# Designing a nanobody against an acidic face of FlgN

This helical site on the flagellar protein FlgN, from a Poribacteria bacterium, mixes many glutamates and aspartates with a hydrophobic patch. A binder has to cover the patch while compensating nearby carboxylates for the water they lose. All structures and binding changes described here are computed, not measured.

Target sequence: MLDKVVLDIEAQIEIADQVVEIALEQQKALDNNNLDDFIELGRERGDLIQYLNTMQNSARAGLDIVVNGDIDTITITDLEGKLAELEEKMSRIIEIDRVNQKVIYAKIGVVNPDSELSSMLGGNAHDKYNKTRDTDQEILSQTRRSKYVDSKG

Starting nanobody: EVQLVESGGGLVQPGGSLRLSCAASGFTRRIRWMAWFRQAPGKEREFVAESLGVLVINYGASVVGRFTMSRDDSKNTVYLQMNSLRAEDTAVYYCAASSKVRPNPDNLYWGQGTLVTVSS

This is the structural model for those sequences.
């Protein structure tokens, strides 16, 4: 079970790297005035975010099992580090998206309503993913504190 | 021009092992999805395994625990390690790839297949 939790989180890191790559490709598409490519790349990263959410739910289910078992503080620290790495990558995506949004405003004027375009630039789906990851970090923190309080004396 | 070339098929006894390879070339964008399918004589094509990158791998129920897919993105190559082979694993094995996360007929490419025969 622990091996699967670690693999699920590492796979999320790999997918997050792909989202960063696509966000940079979207920047190049804007530099080349290729809005069609920008929109299609947005759909692809939306699909990857859905995959991240699915893997996050699987990892959460496994995490709940392993923290109720025999997990040591070294393993907790490793998992916390991996979740922090995910946070850094998601923050990087948000940063790239803010730059791309400014370029869109500069090139085509007033943007349509915030719905689809904002979503493709990392809107509410990214926020939900990040909030769930923050909850995973809190679970690990509480488990670490439990290990310091020896429940068996 | 996009090409997928499978290799490694052959005749093997039940309980044996075989490793398939599929090398992809001609893609102008990153290959995001790669997969293995198989088709036994007179049957529909069956999903075997898929990957979204090196670590995100899913298997069909009939092969989970016996087959292992791996991927080397630096070579655009996927592998299928087939262990504990059975007669029902006899099929032509096809590699598939796409630059999309969710392939559709317009962006899905297939290899020509490699035959695996499991027989005593």
């Amino acid at each position: 079970m622990l091996d699967k939790v670690v693999l699920d989180i590492e796979a999320q890191i790999e997918i997050a790297d792909q989202v960063v790559e696509i966000a940079l490709e979207q920047q190049k598409a804007l530099d080349n005035n290729n809005l069609d490519d920008f929109i299609e790349l947005g759909r692809e990263r939306g699909d990857l975010i859905q995959y991240l959410n699915t893997m996050q739910n699987s990892a959460r289910a496994g995490l709940d099992i392993v923290v109720n078992g025999d997990i040591d503080t070294i393993t907790i620290t490793d998992l916390e580090g991996k979740l922090a790495e995910l946070e850094e990558k998601m923050s990087r995506i948000i940063e790239i998206d803010r730059v791309n949004q400014k370029v869109i405003y500069a090139k085509i004027g007033v943007v349509n309503p915030d719905s689809e375009l904002s979503s493709m630039l990392g809107g509410n789906a990214h926020d939900k993913y990040n909030k769930t990851r923050d909850t995973d970090q809190e679970i690990l923190s509480q488990t670490r504190r439990s290990k310091y309080v020896d429940s068996k004396g | 021009e996009v090409q997928l070339v499978e290799s490694g098929g052959g005749l093997v006894q039940p309980g044996g092992s075989l490793r398939l390879s599929c090398a992809a070339s001609g893609f102008t964008r990153r290959i995001r999805w790669m997969a293995w399918f198989r088709q036994a004589p007179g049957k529909e094509r069956e999903f075997v395994a898929e990957s979204l990158g090196v670590l995100v791998i899913n298997y069909g129920a009939s092969v989970v625990g016996r087959f292992t897919m791996s991927r080397d993105d630096s070579k655009n190559t996927v592998y299928l390690q087939m262990n504990s082979l059975r007669a029902e694993d006899t099929a032509v094995y096809y590699c598939a790839a796409s630059s999309k996360v969710r392939p559709n007929p317009d962006n899905l490419y297939w290899g020509q297949g490699t035959l695996v025969t499991v027989s005593s």

Numbering is sequential along each chain, not by an antibody scheme. Initially, binder Arg29, Arg30 and Arg32 in CDR1 and Lys100 and Arg102 in CDR3 form salt bridges with the target. Binder Leu52 and Val56 in CDR2 rest against target Ile15 and Tyr51. Each variant is built from and compared with the working design, the best so far.

## Variant 1

R29Y, G53P, L55F and V101I together are predicted to impair binding. Tyrosine cannot keep the salt bridge from binder Arg29 to target Asp37, and proline restricts a flexible CDR2 position. Either could matter, but the variant has no reliably modelled pose to show the cause.

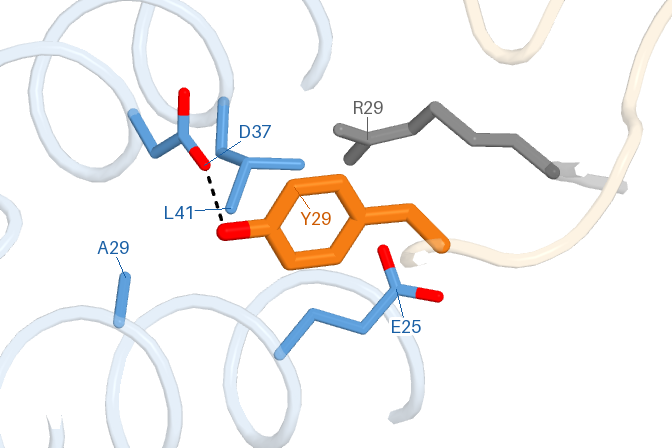
R29Y near target Glu25, Asp37 and Leu41, with the old side chain gray, the new one orange and target residues blue. Only one of the repeated predictions is pictured each time, with dashes for its possible hydrogen bonds; the description keeps to bonds found in a majority of the models.

## Variant 2

L52P, V54A, K100R and V101I are favored by the calculation and enter the working design. Binder Ile101 keeps valine's packing on target Asp47 and Leu48 and also reaches Ile15 and Tyr51, suggesting that the larger side chain covers the hydrophobic patch better. Binder Arg100 pairs with target Asp47, where lysine pairs with Glu40 and Glu44.

In CDR2, Pro52 gives up target Ile15 but adds a backbone hydrogen bond to Tyr51, while binder positions 54 and 55 lose theirs to target Glu14. No single substitution can be credited.

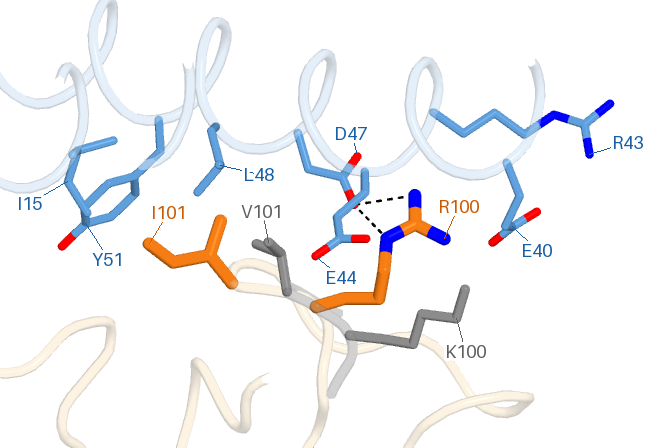
V101I and K100R among target Ile15, Glu44, Asp47, Leu48 and Tyr51.

## Variant 3

With R32M, S99Y and I101H, the nanobody is expected to be a much weaker binder. Methionine cannot reproduce binder Arg32's salt bridge to target Glu44, and histidine brings polarity to where binder Ile101 meets the hydrophobic patch. Both are plausible costs, though the new geometry is uncertain.

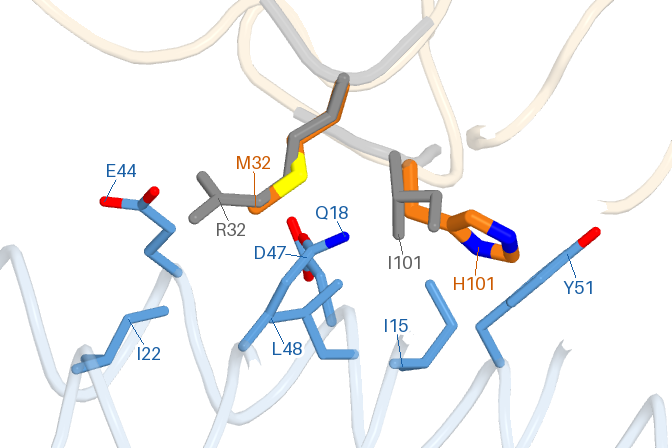
I101H and R32M, laid onto the earlier design's pose, near target Gln18, Glu44, Leu48 and Tyr51.

## Variant 4

The combination of P52L, V56I, I101F and R102V is computed to be strongly unfavorable. Phenylalanine may be too bulky for binder Ile101's place against target Leu48 and Tyr51, and valine's side chain cannot replace binder Arg102's hydrogen bond to target Gln50. No dependable pose is available to check either idea.

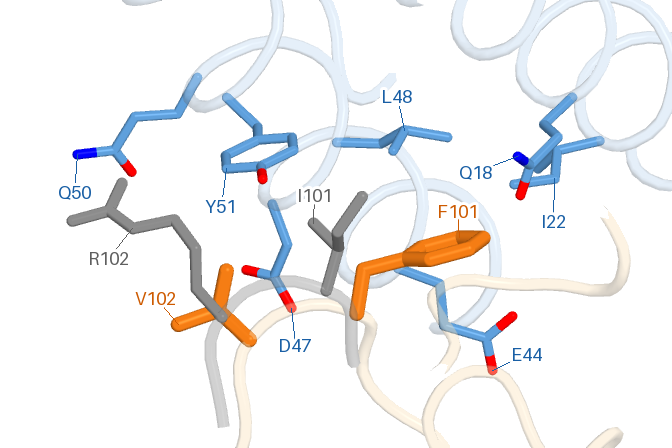
I101F and R102V with target Asp47, Leu48, Gln50 and Tyr51.

## Variant 5

R32Y and S99H are predicted to be highly deleterious. Binder Arg32 bonds to target Gln18 and Glu44, whereas binder Ser99 has no stable contact. Losing the arginine is the simpler explanation, but the variant cannot be placed reliably, and a larger residue at 99 may contribute.

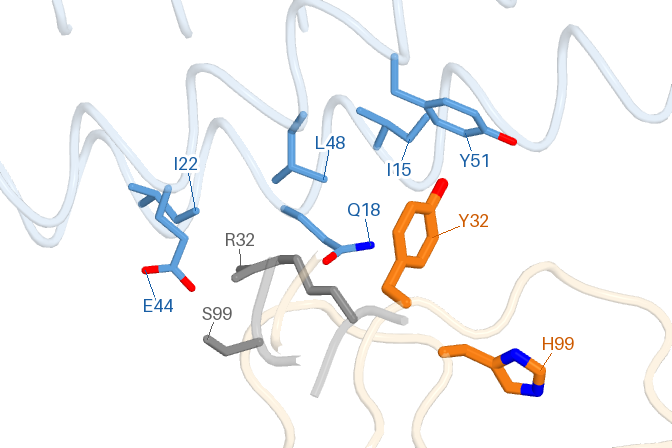
R32Y and S99H beside target Gln18, Ile22, Glu44 and Leu48.

## Variant 6

The calculation strongly disfavors R29N, A54R and L55K. Neutral asparagine forfeits binder Arg29's salt bridges, now to target Glu25 and Glu44, and lysine replaces a leucine lying against target Glu10, Ala11 and Glu14. The new contacts are unresolved, but positive charge added to CDR2 apparently does not make up for these changes.

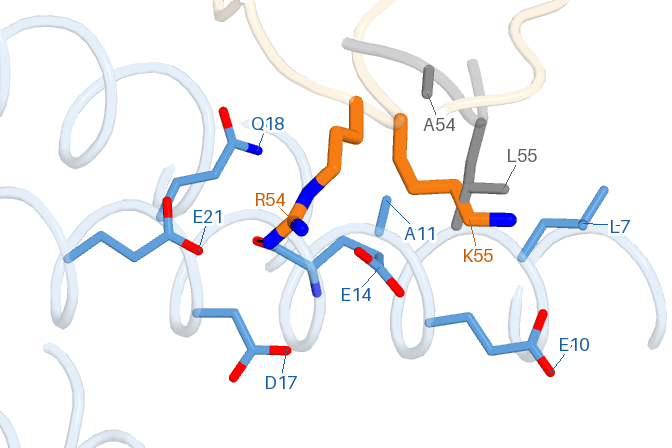
L55K and A54R near target Glu10, Ala11, Glu14 and Asp17.

## Variant 7

R30Y, A54R, L55M and R102Y are predicted to impair binding severely. In the working design, binder Arg30 pairs with target Glu14 and Glu21, and binder Arg102 hydrogen-bonds to target Gln50. Tyrosine cannot form salt bridges, but without a trustworthy pose that loss cannot be separated from the CDR2 changes.

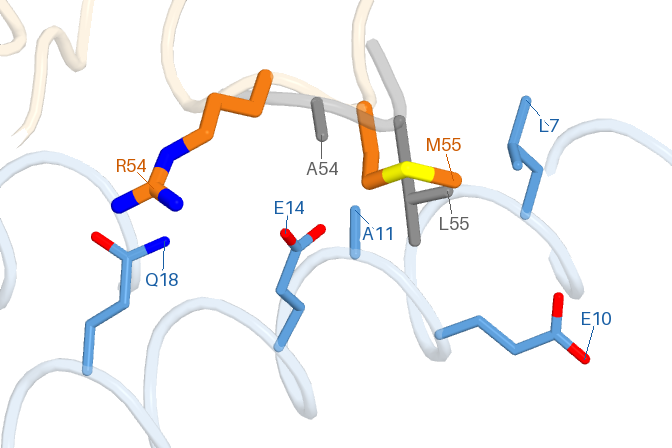
L55M and A54R, laid onto the earlier design's pose, with target Glu10, Ala11, Glu14 and Gln18.

## Variant 8

G53V and S99N are predicted to be beneficial, and both are carried forward. Neither original residue touches the target consistently. Now binder Val53 packs against target Glu14, and binder Asn99 hydrogen-bonds to target Glu44. Modest extra bulk seems to close gaps in CDR2 and CDR3, though the contributions are not isolated. Binder Arg29 also exchanges target Glu25 for Asp37.

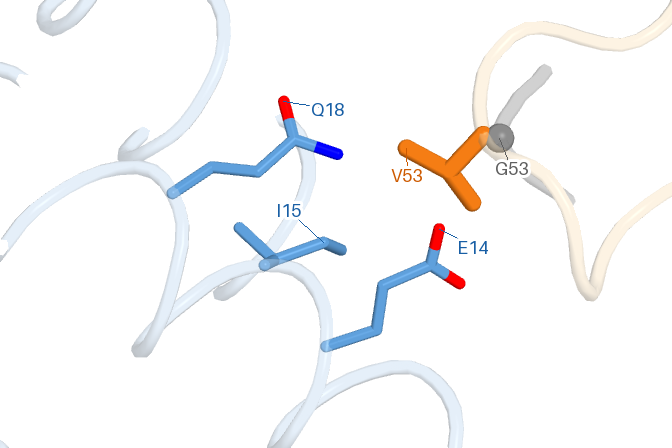
G53V next to target Glu14, Ile15 and Gln18.

## Variant 9

R29T, L55A, V56Q and R100H give what is expected to be a far weaker binder. Threonine and mostly neutral histidine are poor replacements for arginines that pair with target Asp37, Glu40, Glu44 and Asp47. Alanine also offers less packing surface than binder Leu55. These are inferences from the old contacts, since no convincing pose emerges.

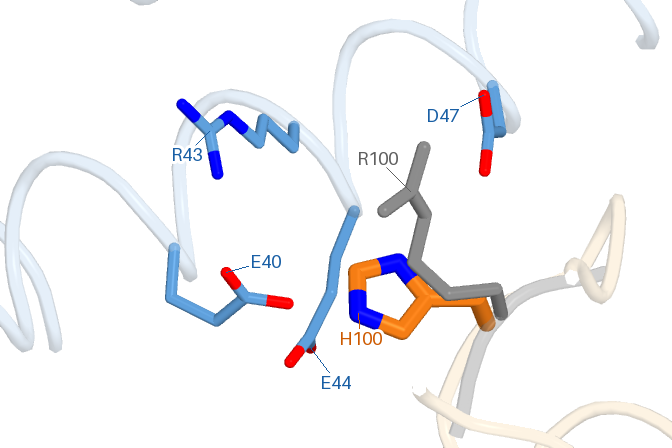
R100H, laid onto the earlier design's pose, among target Glu40, Arg43, Glu44 and Asp47.

## Variant 10

R102I, P103V and P105D, all in CDR3, are predicted to improve binding and join the working design. Binder Arg102's hydrogen bond to target Gln50 gives way to isoleucine packing on Asp47 and Gln50. Binder Ile101 and Ile102 both gain backbone hydrogen bonds to target Asp47. Binder positions 103 and 105 make no lasting contact before or after, but removing their prolines may let the loop settle against the helix.

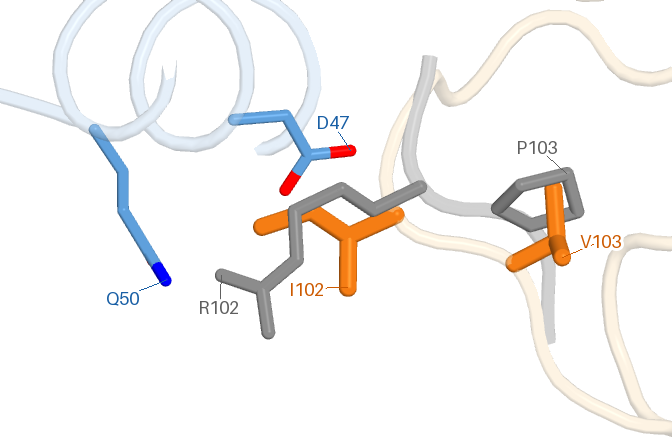
R102I and P103V with target Asp47 and Gln50.

## Variant 11

R30N with N99K is computed to be very unfavorable. Binder Asn30 keeps only a hydrogen bond to target Glu21, where arginine supplies a salt bridge and packs on Gln18. Despite its charge, binder Lys99 merely grazes target Glu44, losing asparagine's hydrogen bond. The CDR3 backbone bonds to target Asp47 also vanish, suggesting that fit matters as well as charge.

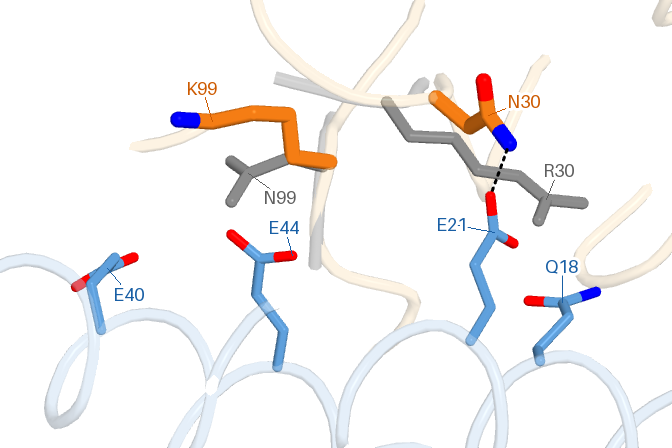
R30N and N99K near target Gln18, Glu21, Glu40 and Glu44.

## Variant 12

L55W and N58G in CDR2 are strongly disfavored by the calculation. Binder Trp55 retains leucine's packing and reaches target Leu7, but the backbone hydrogen bonds from binder positions 54 and 55 to target Glu14, both present in the working design, disappear. The large ring may displace the loop. Glycine may also loosen it, although binder Asn58 only brushes target Tyr51.

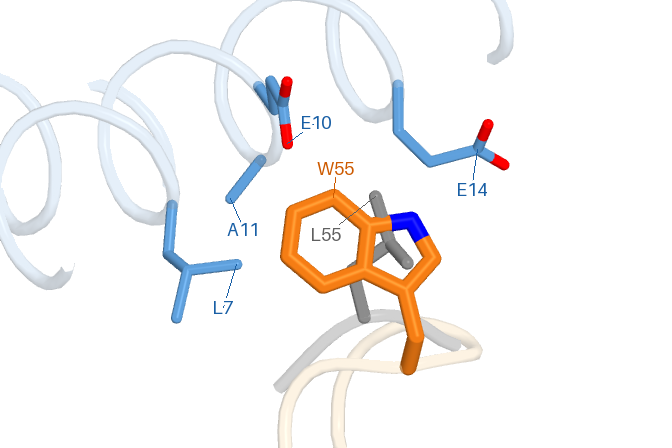
L55W alongside target Leu7, Glu10, Ala11 and Glu14.

## Variant 13

R30Y, N58I and R100K are predicted to be severely deleterious. Binder Arg30's salt bridge to target Glu21 is no longer possible. Lysine keeps binder Arg100's charge, but may not match its packing on target Arg43 and Glu44 or its pairing with Asp47. The modelled placement is too uncertain to tell.

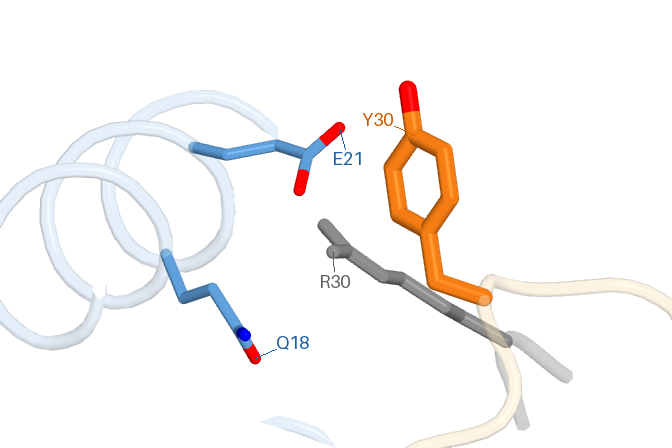
R30Y, laid onto the earlier design's pose, beside target Gln18 and Glu21.

## Variant 14

R100Q and I102R are predicted to impair binding greatly. Binder Gln100 hardly engages the target, and the salt bridge to target Asp47 passes to binder Arg102. Meanwhile the backbone bonds to Asp47 are lost, and binder Asn99 leaves target Glu44. Relocating the charge seems a poor substitute for a closely seated loop.

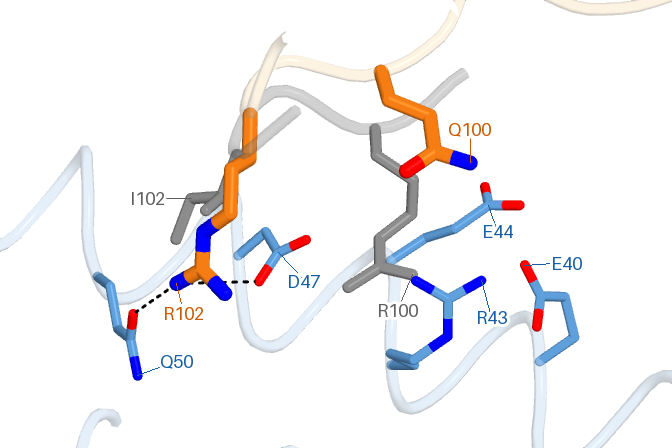
R100Q and I102R with target Arg43, Glu44, Asp47 and Gln50.

## Variant 15

A nanobody carrying R30Y and I102Y is expected to be a much weaker binder. Its Tyr30 only skims target Gln18, with no bridge to Glu21. Binder Tyr102 still lies against target Asp47 and Gln50 but lacks the backbone hydrogen bond. Neither ring appears to repay the polar interaction lost.

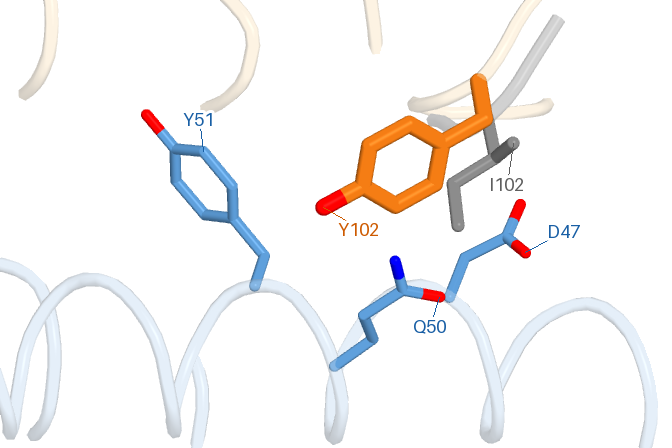
I102Y near target Asp47, Gln50 and Tyr51.

## Variant 16

R32Y and N99L are computed to be highly unfavorable. Both positions let go of target Glu44: binder Tyr32 hydrogen-bonds to target Glu21 instead, and binder Leu99 makes a backbone bond to target Gln18. Binder Arg29 also loses its salt bridges, suggesting that the nanobody shifts when these polar anchors go.

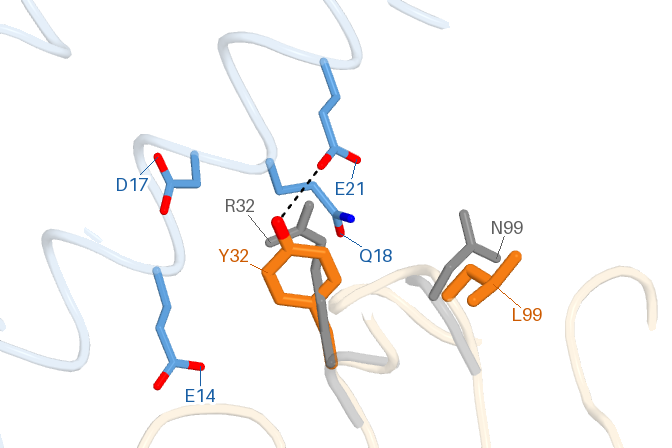
R32Y and N99L, with the old binder laid onto the new pose, near target Glu14, Asp17, Gln18 and Glu21.

## Variant 17

The calculation disfavors R29H, V56M and I101A. Binder His29 makes hydrogen bonds in place of salt bridges to target Asp37 and Glu44, and the small binder Ala101 no longer packs on target Asp47 or Leu48. Binder Met56 gains packing on target Tyr51 and Met55, but CDR2 loses its backbone bonds to target Glu14. The losses apparently outweigh the gains.

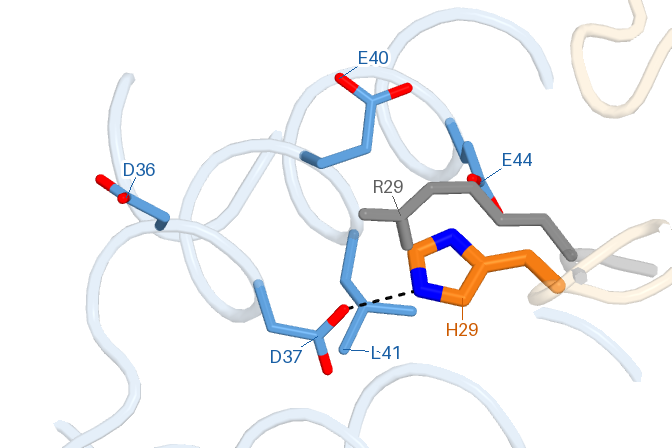
R29H among target Asp37, Glu40, Leu41 and Glu44.

## What this target wants from a binder

The best design is variant 10, which includes the substitutions of variants 2 and 8. It is predicted to bind far better than the start, with a confidently modelled interface.

Final sequence: EVQLVESGGGLVQPGGSLRLSCAASGFTRRIRWMAWFRQAPGKEREFVAESPVALVINYGASVVGRFTMSRDDSKNTVYLQMNSLRAEDTAVYYCAASNRIIVNDDNLYWGQGTLVTVSS

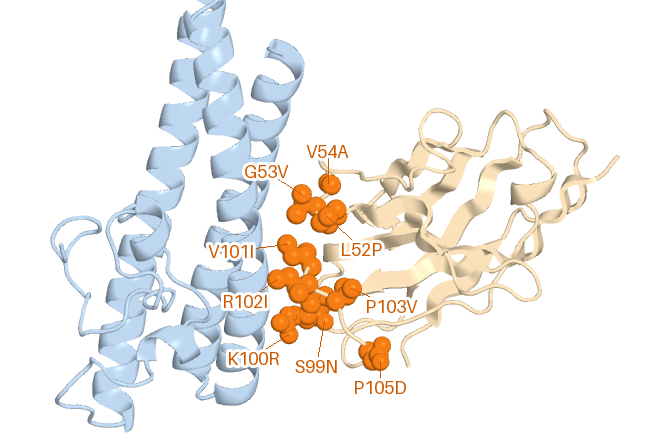
The final complex, with the target pale blue, the binder pale orange and side chains that differ from the start as orange spheres.

The predictions favor arginines on the binder facing the target's acids: position 29 for Asp37 and Glu44, 30 for Glu21, 32 for Glu44, and 100 for Asp47. They also favor a compact hydrogen-bonding residue, binder Asn99, beside target Glu44.

Moderately sized nonpolar side chains provide the rest. Binder Pro52, Ile101 and Ile102 cover the target's Asp47 to Tyr51 stretch, while binder Val53 and Leu55 sit around target Glu14. Backbone hydrogen bonds to target Glu14 and Asp47 accompany this packing.

Because substitutions come in groups, single-position lessons remain inferences. Still, the predictions argue against replacing those arginines, putting bulky aromatics in the contact loops, or adding positive charge at the expense of backbone hydrogen bonds.